# Fitting an antibody to a DUF5659 domain

An arginine on one helix of the target, a bacterial DUF5659 domain-containing protein, lies among the light-chain loops of an antibody Fv, flanked by aromatic side chains.

Target sequence: MGSSNAPPSCDGNYRTSDIYFAAFLKTAGVTFIGTEVDEEDQRRTVFLFENTETMRDLRNKYFNRTAKVAALSYADEVKALKSMTFGGGRRQGGG

Starting Fv: VH: QVQLLESGGKLVKPGGSLRLSCAASGFTFSNYDMIWIRQAPGKGLEWISYIDKKGLYTIYADSLMGRFTISRDNAKNSLYLQMNSLRTEDTAVYYCARVPLGYGLPPSNPDDWEHWGQGTLVTVSS VL: DIVMTQSPLSLPVTPGEPASISCRSSQSLVFEDGYTYLEWYLQKPGQSPQLLIYLVSKRLSGVPDRFSGSGSGTDFTLKISRVEAEDAGVYYCMQRLLSPRTFGGGTKVEIK

Co-folded model of the target and the binder:
Amino acid sequence: MGSSNAPPSCDGNYRTSDIYFAAFLKTAGVTFIGTEVDEEDQRRTVFLFENTETMRDLRNKYFNRTAKVAALSYADEVKALKSMTFGGGRRQGGG
Amino acid sequence: QVQLLESGGKLVKPGGSLRLSCAASGFTFSNYDMIWIRQAPGKGLEWISYIDKKGLYTIYADSLMGRFTISRDNAKNSLYLQMNSLRTEDTAVYYCARVPLGYGLPPSNPDDWEHWGQGTLVTVSS
Amino acid sequence: DIVMTQSPLSLPVTPGEPASISCRSSQSLVFEDGYTYLEWYLQKPGQSPQLLIYLVSKRLSGVPDRFSGSGSGTDFTLKISRVEAEDAGVYYCMQRLLSPRTFGGGTKVEIK
């Protein structure tokens, strides 16, 4: 399910709360801009990236399960991003 | 002022090799992703390769069949294209271009928009 | 790769008359952010290509208002309301939705 009903971001950045996808983008070299708190869930962290054709192509590869990354680098990025959140999705569950 | 200057184009025989350079000035080269685009004489434009600002991710057009390698040296503000096993269909003007920062909207400053070099001619002929 | 198809290939135009160039993509150029990633470039004789229009219809600063872009999804049009001598050259559409970016085959506009 996409975010087709949400209005486009006025700053043009790409936003995702999927921490594993965000870690993939960071590992693949997509410029990480920072974080925001989710407007609808103040406990949820939103990760911001440059919204380029390369990022959009990498997104397709990731969700089509054809993306490749250096394994330890990816693991390090997952750990780093989890340190920015109030609860990694697997341990806290949605509330 | 943004400048991109390609060099290294010349006449090469089929099967030969050639290295193209693109010298960048007037901007912080290491902040920008870069691409190579070519144009055969009298023909349209063909994207051929991309490299991210850190040099960690590269993409090639399938038509190159692994014969070309894009690289960059951020300390020298230079982009390179190593071309091997050249064929007559590789004859073209080769442009380097700077990918604009951000997503799909051009920056408000025109100097931050996509900028192309003047091109360098590669001719592959027996 | 997304295939871009332009027509016509050649477009002779009398000065002062309108010109229209069509571009079709092999898949939708709309991304989930609501933007459509279609651009138009002009390559004047002896020059490198220059950007005219981005996001289907937005003119770059300095591009005359006689140039207008329109379209949606997979079908796009560039119009020149009154062609001038300086408008001669080859026009390309390009998609920036996915890497690798890809170009249409070009439309050569000639002033008669």

All structures and effects described here come from computer prediction, not from measurement. Numbering is sequential along each chain. Each variant is compared with the parent, the best design so far, and its mutations carry forward only where stated.

That arginine is target Arg56, which touches light-chain Phe31 and Tyr37. Nearby, target Glu53 forms salt bridges with light-chain Arg96 and Arg101.

## Light-chain CDR1 and the heavy-chain loops

Problem: Light-chain Tyr35 rests against target Pro8. What does Y35R do?

Solution: Predicted affinity decreases. The arginine finds no lasting partner, and the antibody sits differently on the target. An aromatic ring probably suits the proline better than a flexible, charged side chain does.

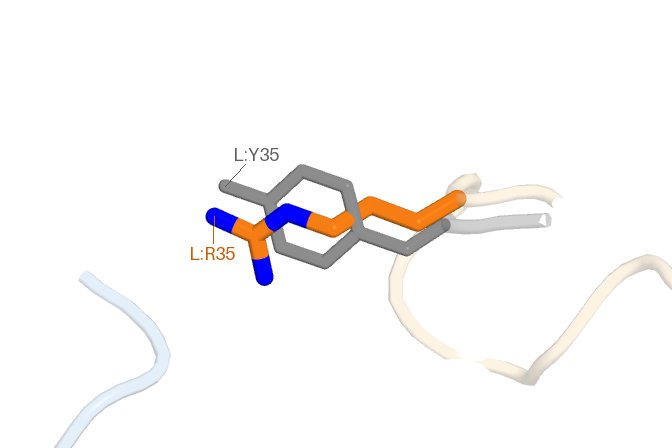
Light-chain Y35R is shown with the old side chain gray and the new one orange; target residues, blue in other close-ups, are too distant to appear. Only one of the repeated predictions is pictured each time, with dashes for its possible hydrogen bonds; the text goes by what most predictions agree on, which may be fewer bonds.

Problem: Heavy-chain Tyr57 contacts target Thr54, Leu58 and Lys61; heavy-chain Gly102 grazes target Glu50, while Leu105 has no regular partner. Light-chain Phe31 lies against target Tyr14, Met55, Arg56 and Arg59. How does heavy-chain Y57D/G102P/L105S fare with light-chain F31Y?

Solution: It ranks far lower, and no reliable binding arrangement emerges. Losing the ring at heavy-chain position 57 may contribute, but no mutation can be singled out.

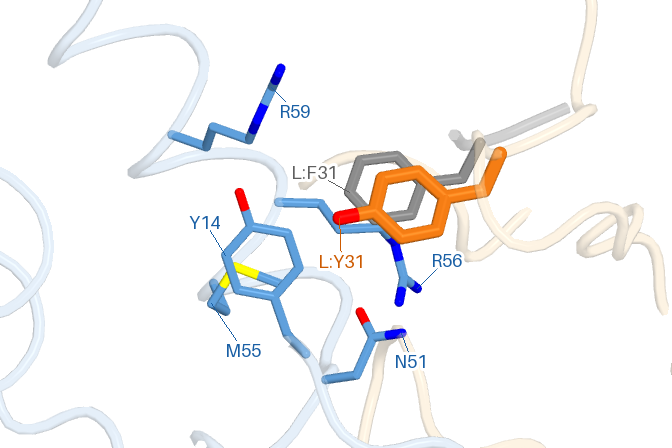
Light-chain F31Y is overlaid on the parent's pose beside target Tyr14, Met55, Arg56 and Arg59.

Problem: Heavy-chain Leu105 makes no consistent contact. What follows from L105T alone?

Solution: Predicted affinity is essentially unchanged. Threonine also stays clear of the target, which likely explains the tolerance.

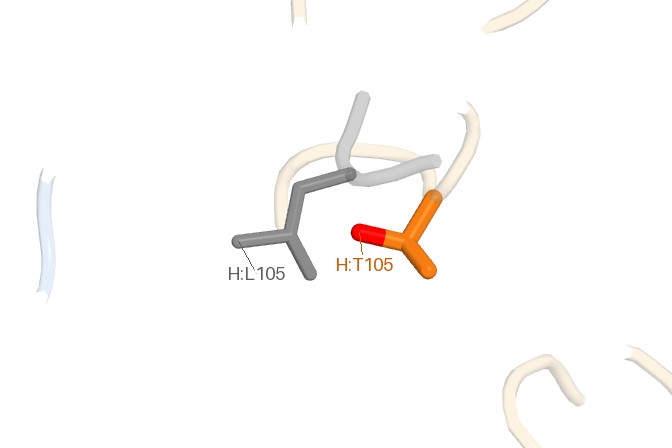
Heavy-chain L105T appears with no target residue nearby.

## Around target Glu53 and Asn51

Problem: Heavy-chain Tyr50 leans on target Thr54. What is the effect of Y50L?

Solution: The mutation is expected to enhance affinity greatly, and this variant becomes the parent. Leucine settles against target Glu53. Heavy-chain Asp33 gains a hydrogen bond to target Thr54, and heavy-chain Tyr57 gains one to target Asp57, although light-chain Ser99 lets go of target Glu53. Removing the bulky ring plausibly lets the helix seat better against the heavy chain.

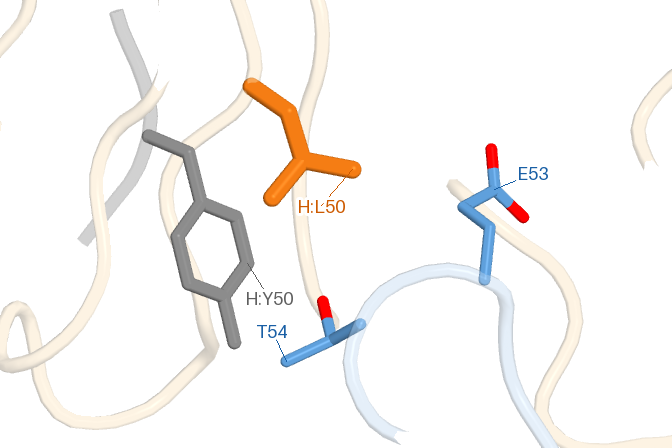
Heavy-chain Y50L is shown with target Glu53 and Thr54.

Problem: Light-chain Leu55 has no stable partner on the target. Does L55V matter?

Solution: The variant ranks about level with the parent. Valine is similarly unengaged, and light-chain Glu32 loses its packing against target Arg59 at no evident cost.

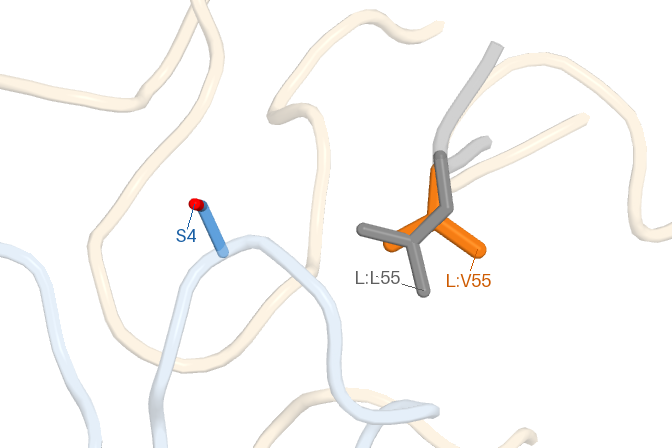
Light-chain L55V is shown with target Ser4.

Problem: Light-chain Asp33, Leu97 and Ser99 hydrogen-bond with target Asn51, Arg56 and Asp57 respectively, Leu97 through its backbone. Light-chain Arg101 pairs with target Glu53. What happens with D33S/L97S/S99A/R101H?

Solution: The set is predicted to impair binding severely, and the antibody cannot be placed with confidence. Stripping several polar groups at once, including a salt-bridge partner, is the likely cause.

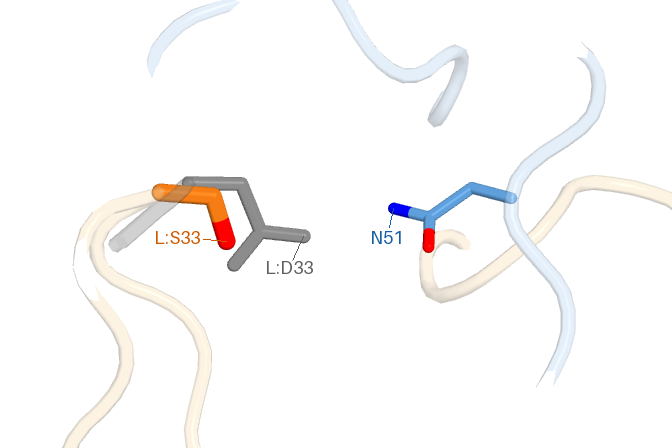
Light-chain D33S is overlaid on the parent's pose near target Asn51.

Problem: Heavy-chain Asp52 and Tyr103 brush target Thr54 and Gly12 respectively, and heavy-chain Leu105 now shares a backbone hydrogen bond with target Cys10. Light-chain Leu98 touches target Arg56. How does heavy-chain D52N/Y103S/L105T fare with light-chain L98I?

Solution: Predicted affinity increases, and all these mutations carry forward. Heavy-chain Asn52, Ser103 and Thr105 hydrogen-bond to the target backbone at Ala28, Asn51 and Cys10 respectively, while light-chain Ile98 only skims the helix. Small polar residues may fit the target's backbone more closely, though the gain belongs to the whole set.

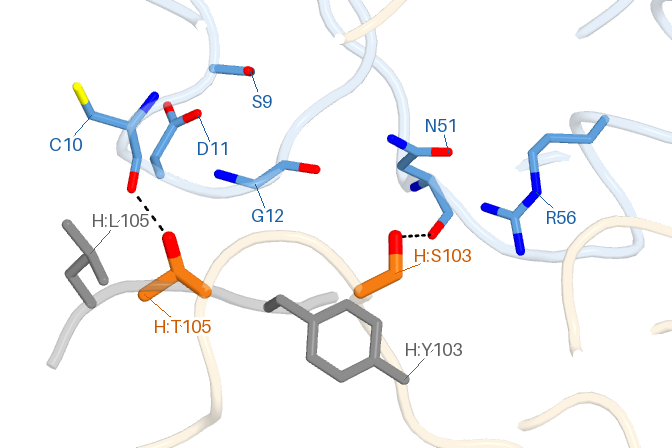
Heavy-chain Y103S/L105T is shown with target Cys10, Gly12 and Asn51.

## The target helix and its flanks

Problem: Light-chain Ser99 hydrogen-bonds to target Asp57 through both backbone and side chain. What does S99E do?

Solution: It is predicted to destabilize the complex markedly. Glutamate lies against target Glu53, Thr54 and Asp57 and hydrogen-bonds to Thr54, but brings its negative charge close to Asp57. Repulsion probably outweighs the new contacts.

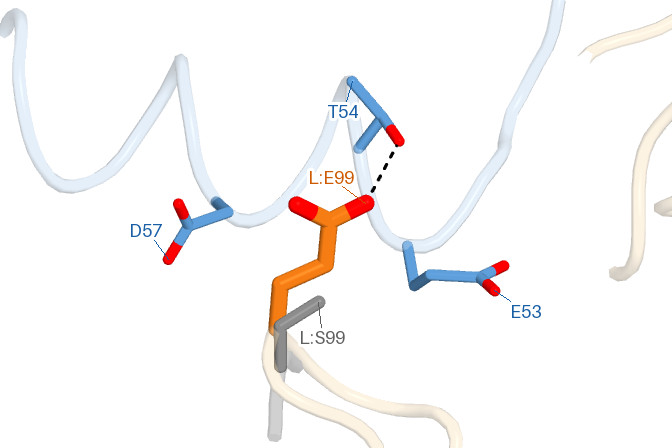
Light-chain S99E appears beside target Glu53, Thr54 and Asp57.

Problem: Heavy-chain Asn52 hydrogen-bonds to the backbone of target Ala28. What comes of the reversion N52D?

Solution: The ranking hardly moves. Aspartate rests on target Thr54, and the Ala28 bond disappears, as do those between heavy-chain Ser103 and target Asn51. These bonds therefore seem dispensable.

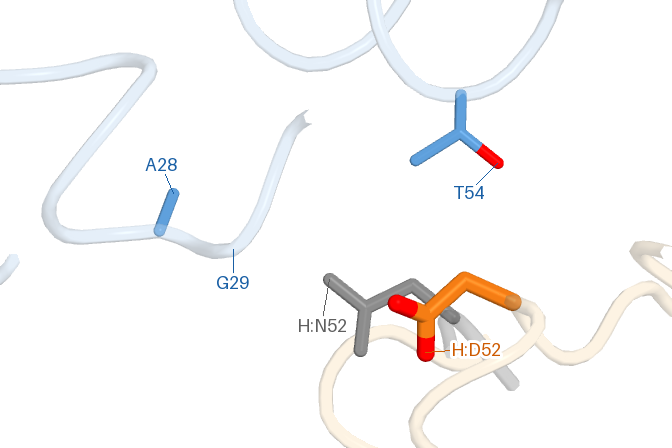
Heavy-chain N52D is shown with target Ala28, Gly29 and Thr54.

Problem: Light-chain Asp33 hydrogen-bonds to target Asn51. How does D33F compare?

Solution: Little change in affinity is expected. Phenylalanine lies against target Asn5 and Pro8 while nearby hydrogen bonds rearrange, so new packing may offset lost polar contacts.

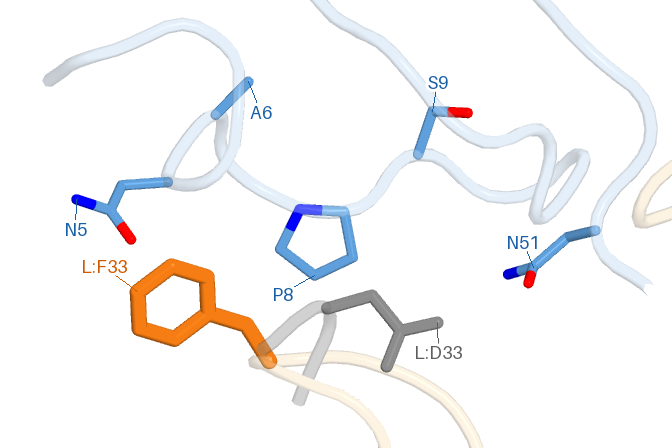
Light-chain D33F appears with target Asn5, Pro8 and Asn51.

Problem: Heavy-chain Tyr57 spans target Thr54, Asp57, Leu58 and Lys61. Light-chain Phe31 covers the patch around target Tyr14, light-chain Tyr37 contacts target Asn51 and Arg56, and light-chain Ser99 bonds to target Asp57. What results from heavy-chain Y57T with light-chain F31G/Y37W/S99M?

Solution: Predicted affinity decreases sharply. Heavy-chain Thr57 reaches target Leu58 and the Ala28 backbone, and light-chain Met99 touches target Glu53 and Asp57, but light-chain Gly31 and Trp37 disengage. Lost aromatic packing is a reasonable explanation, with each mutation's share unknown.

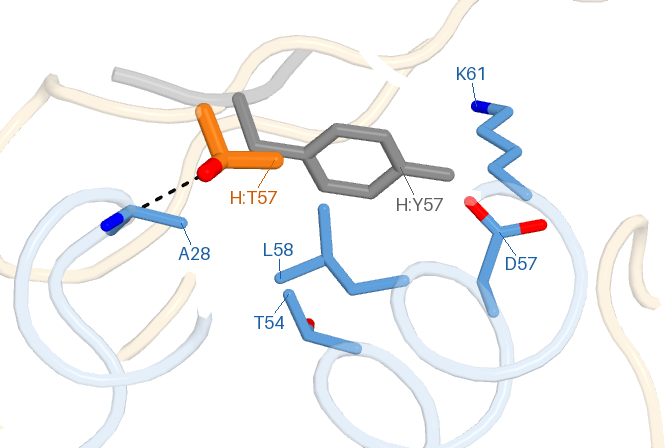
Heavy-chain Y57T is shown with target Ala28, Thr54, Asp57, Leu58 and Lys61.

## Heavy-chain CDR3 and its neighbors

Problem: Heavy-chain Ser103 hydrogen-bonds to the backbone of target Asn51. What does S103I do?

Solution: Predicted affinity stays about the same, although isoleucine makes only glancing contact with that asparagine. As with N52D, the serine's bonds appear to contribute little.

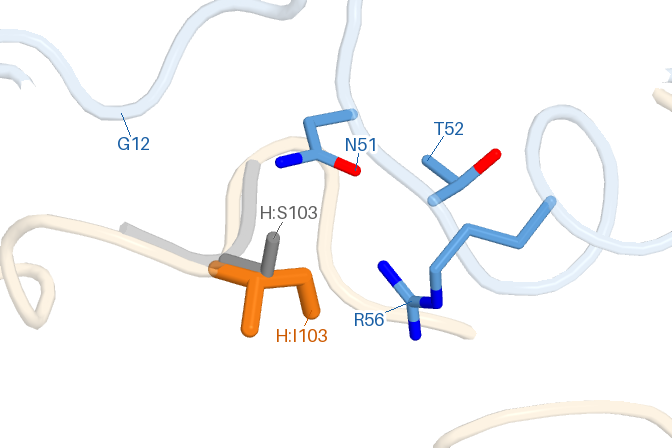
Heavy-chain S103I appears with target Gly12, Asn51, Thr52 and Arg56.

Problem: Heavy-chain Asn52 and Ser103 bond to the target backbone at Ala28 and Asn51. Light-chain Gly34 has no regular partner, and light-chain Tyr35 now bonds to the backbone of target Ser9. Where does heavy-chain N52F/S103Q with light-chain G34W/Y35N rank?

Solution: It ranks lower. Heavy-chain Phe52 and Gln103 meet target Thr54 and Asn51 respectively, and light-chain Trp34 lies along target Ala6 to Pro8. However, light-chain Asn35 is unengaged, and heavy-chain Tyr57 loses its bond to target Asp57. Those losses may outweigh the added packing.

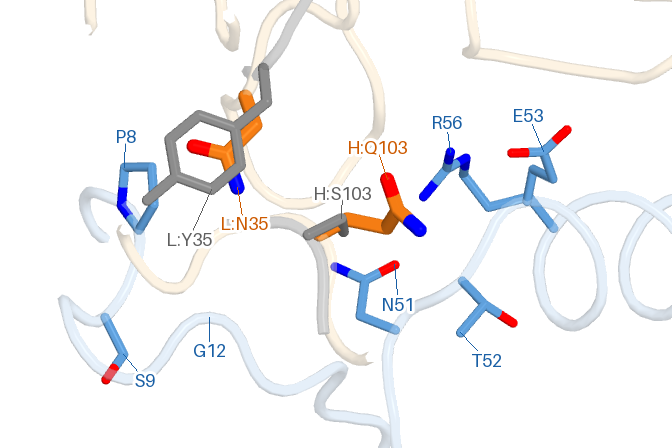
Heavy-chain S103Q and light-chain Y35N are shown with target Pro8, Ser9 and Asn51.

Problem: Heavy-chain Gly102 and Gly104 lightly touch target Asn51 and Gly12 respectively, with heavy-chain Ser103 bonded to the former. Light-chain Phe31 contacts target Tyr14, Met55, Arg56 and Arg59. What happens with heavy-chain G102W/S103L/G104Q and light-chain F31L?

Solution: The combination is expected to reduce affinity greatly. Of the new heavy-chain residues, only Gln104 engages the target, at Gly12, and light-chain Leu31 keeps only target Arg56. The missing ring, lost glycine flexibility or both could be responsible.

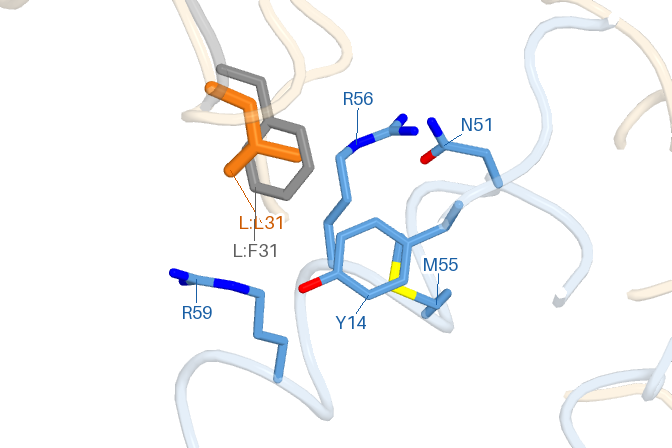
Light-chain F31L appears with target Tyr14, Met55, Arg56 and Arg59.

## Heavy-chain CDR2 and light-chain CDR1

Problem: Heavy-chain Asn52 bonds to target Ala28. Light-chain Phe31 and Glu32 both contact target Tyr14 and Arg59, and light-chain Tyr37 meets target Asn51 and Arg56. How does heavy-chain N52L fare with light-chain F31L/E32K/Y37V?

Solution: The variant ranks far lower. Heavy-chain Leu52 touches target Ala28 and Thr54, but light-chain Leu31 retains only target Arg56, and light-chain Lys32 and Val37 lose contact. Reduced aromatic packing and the broken salt bridge to target Arg59 are plausible contributors.

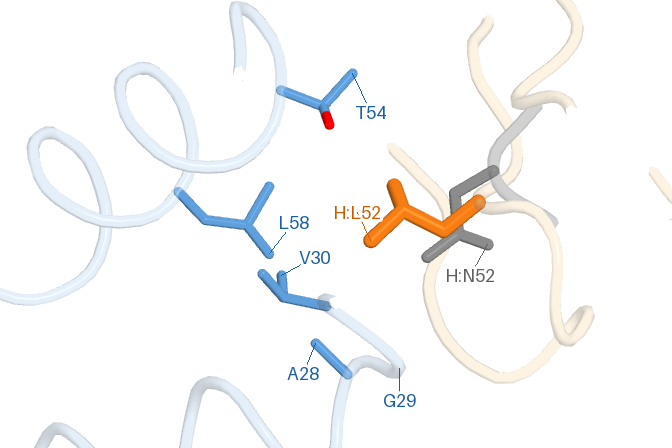
Heavy-chain N52L is shown with target Ala28, Thr54 and Leu58.

Problem: Heavy-chain Tyr57 lies across target Thr54, Asp57, Leu58 and Lys61, hydrogen-bonding to the aspartate. What does Y57V do?

Solution: It is predicted to impair binding severely. Valine reaches only target Leu58, and light-chain Ser99 also loses its bonds to target Asp57. The tyrosine's length and hydroxyl likely hold the helix in place, consistent with the low ranks of the variants containing Y57D and Y57T.

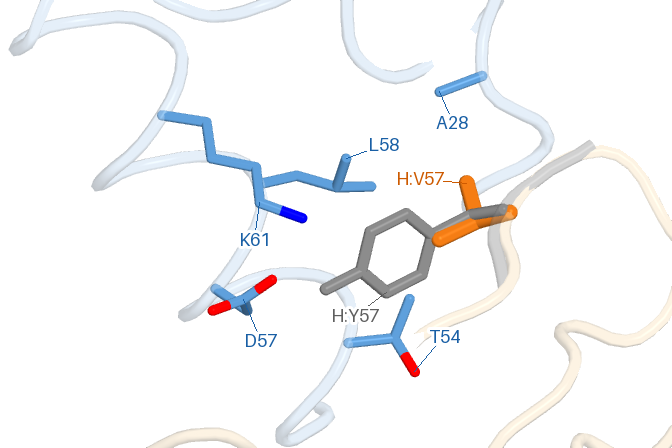
Heavy-chain Y57V appears with target Thr54, Asp57, Leu58 and Lys61.

## The whole interface

The best design combines heavy-chain Y50L/D52N/Y103S/L105T with light-chain L98I. It ranks far higher than the start, and its interface is predicted with moderate confidence.

Final Fv: VH: QVQLLESGGKLVKPGGSLRLSCAASGFTFSNYDMIWIRQAPGKGLEWISLINKKGLYTIYADSLMGRFTISRDNAKNSLYLQMNSLRTEDTAVYYCARVPLGSGTPPSNPDDWEHWGQGTLVTVSS VL: DIVMTQSPLSLPVTPGEPASISCRSSQSLVFEDGYTYLEWYLQKPGQSPQLLIYLVSKRLSGVPDRFSGSGSGTDFTLKISRVEAEDAGVYYCMQRLISPRTFGGGTKVEIK

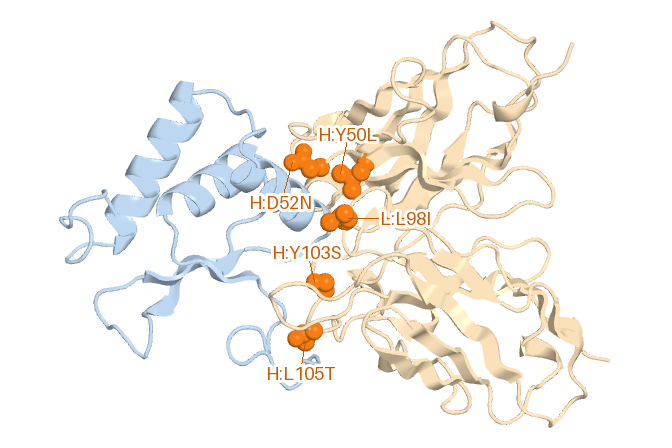
The final complex shows the target in pale blue, the binder in pale orange and the mutated side chains as orange spheres.

The predictions favor a binder that grips the target helix from Glu53 to Lys61 with both chains. The clearest preferences are leucine over tyrosine at heavy-chain position 50, a tyrosine spanning the helix at heavy-chain position 57, and small, neutral serine over glutamate at light-chain position 99. Light-chain position 35 prefers tyrosine to arginine.

Combined mutations suggest, less firmly, keeping light-chain Phe31 and Tyr37 around target Arg56, light-chain Glu32 opposite target Arg59, and light-chain Arg101 opposite target Glu53. Heavy-chain positions 52, 103 and 105 and light-chain positions 33 and 55 tolerate the single mutations tried, even where a hydrogen bond is lost.

The predictions disfavor adding negative charge beside target Asp57 and shrinking the aromatic side chains that cover target Arg56 and Leu58, even when new contacts form elsewhere.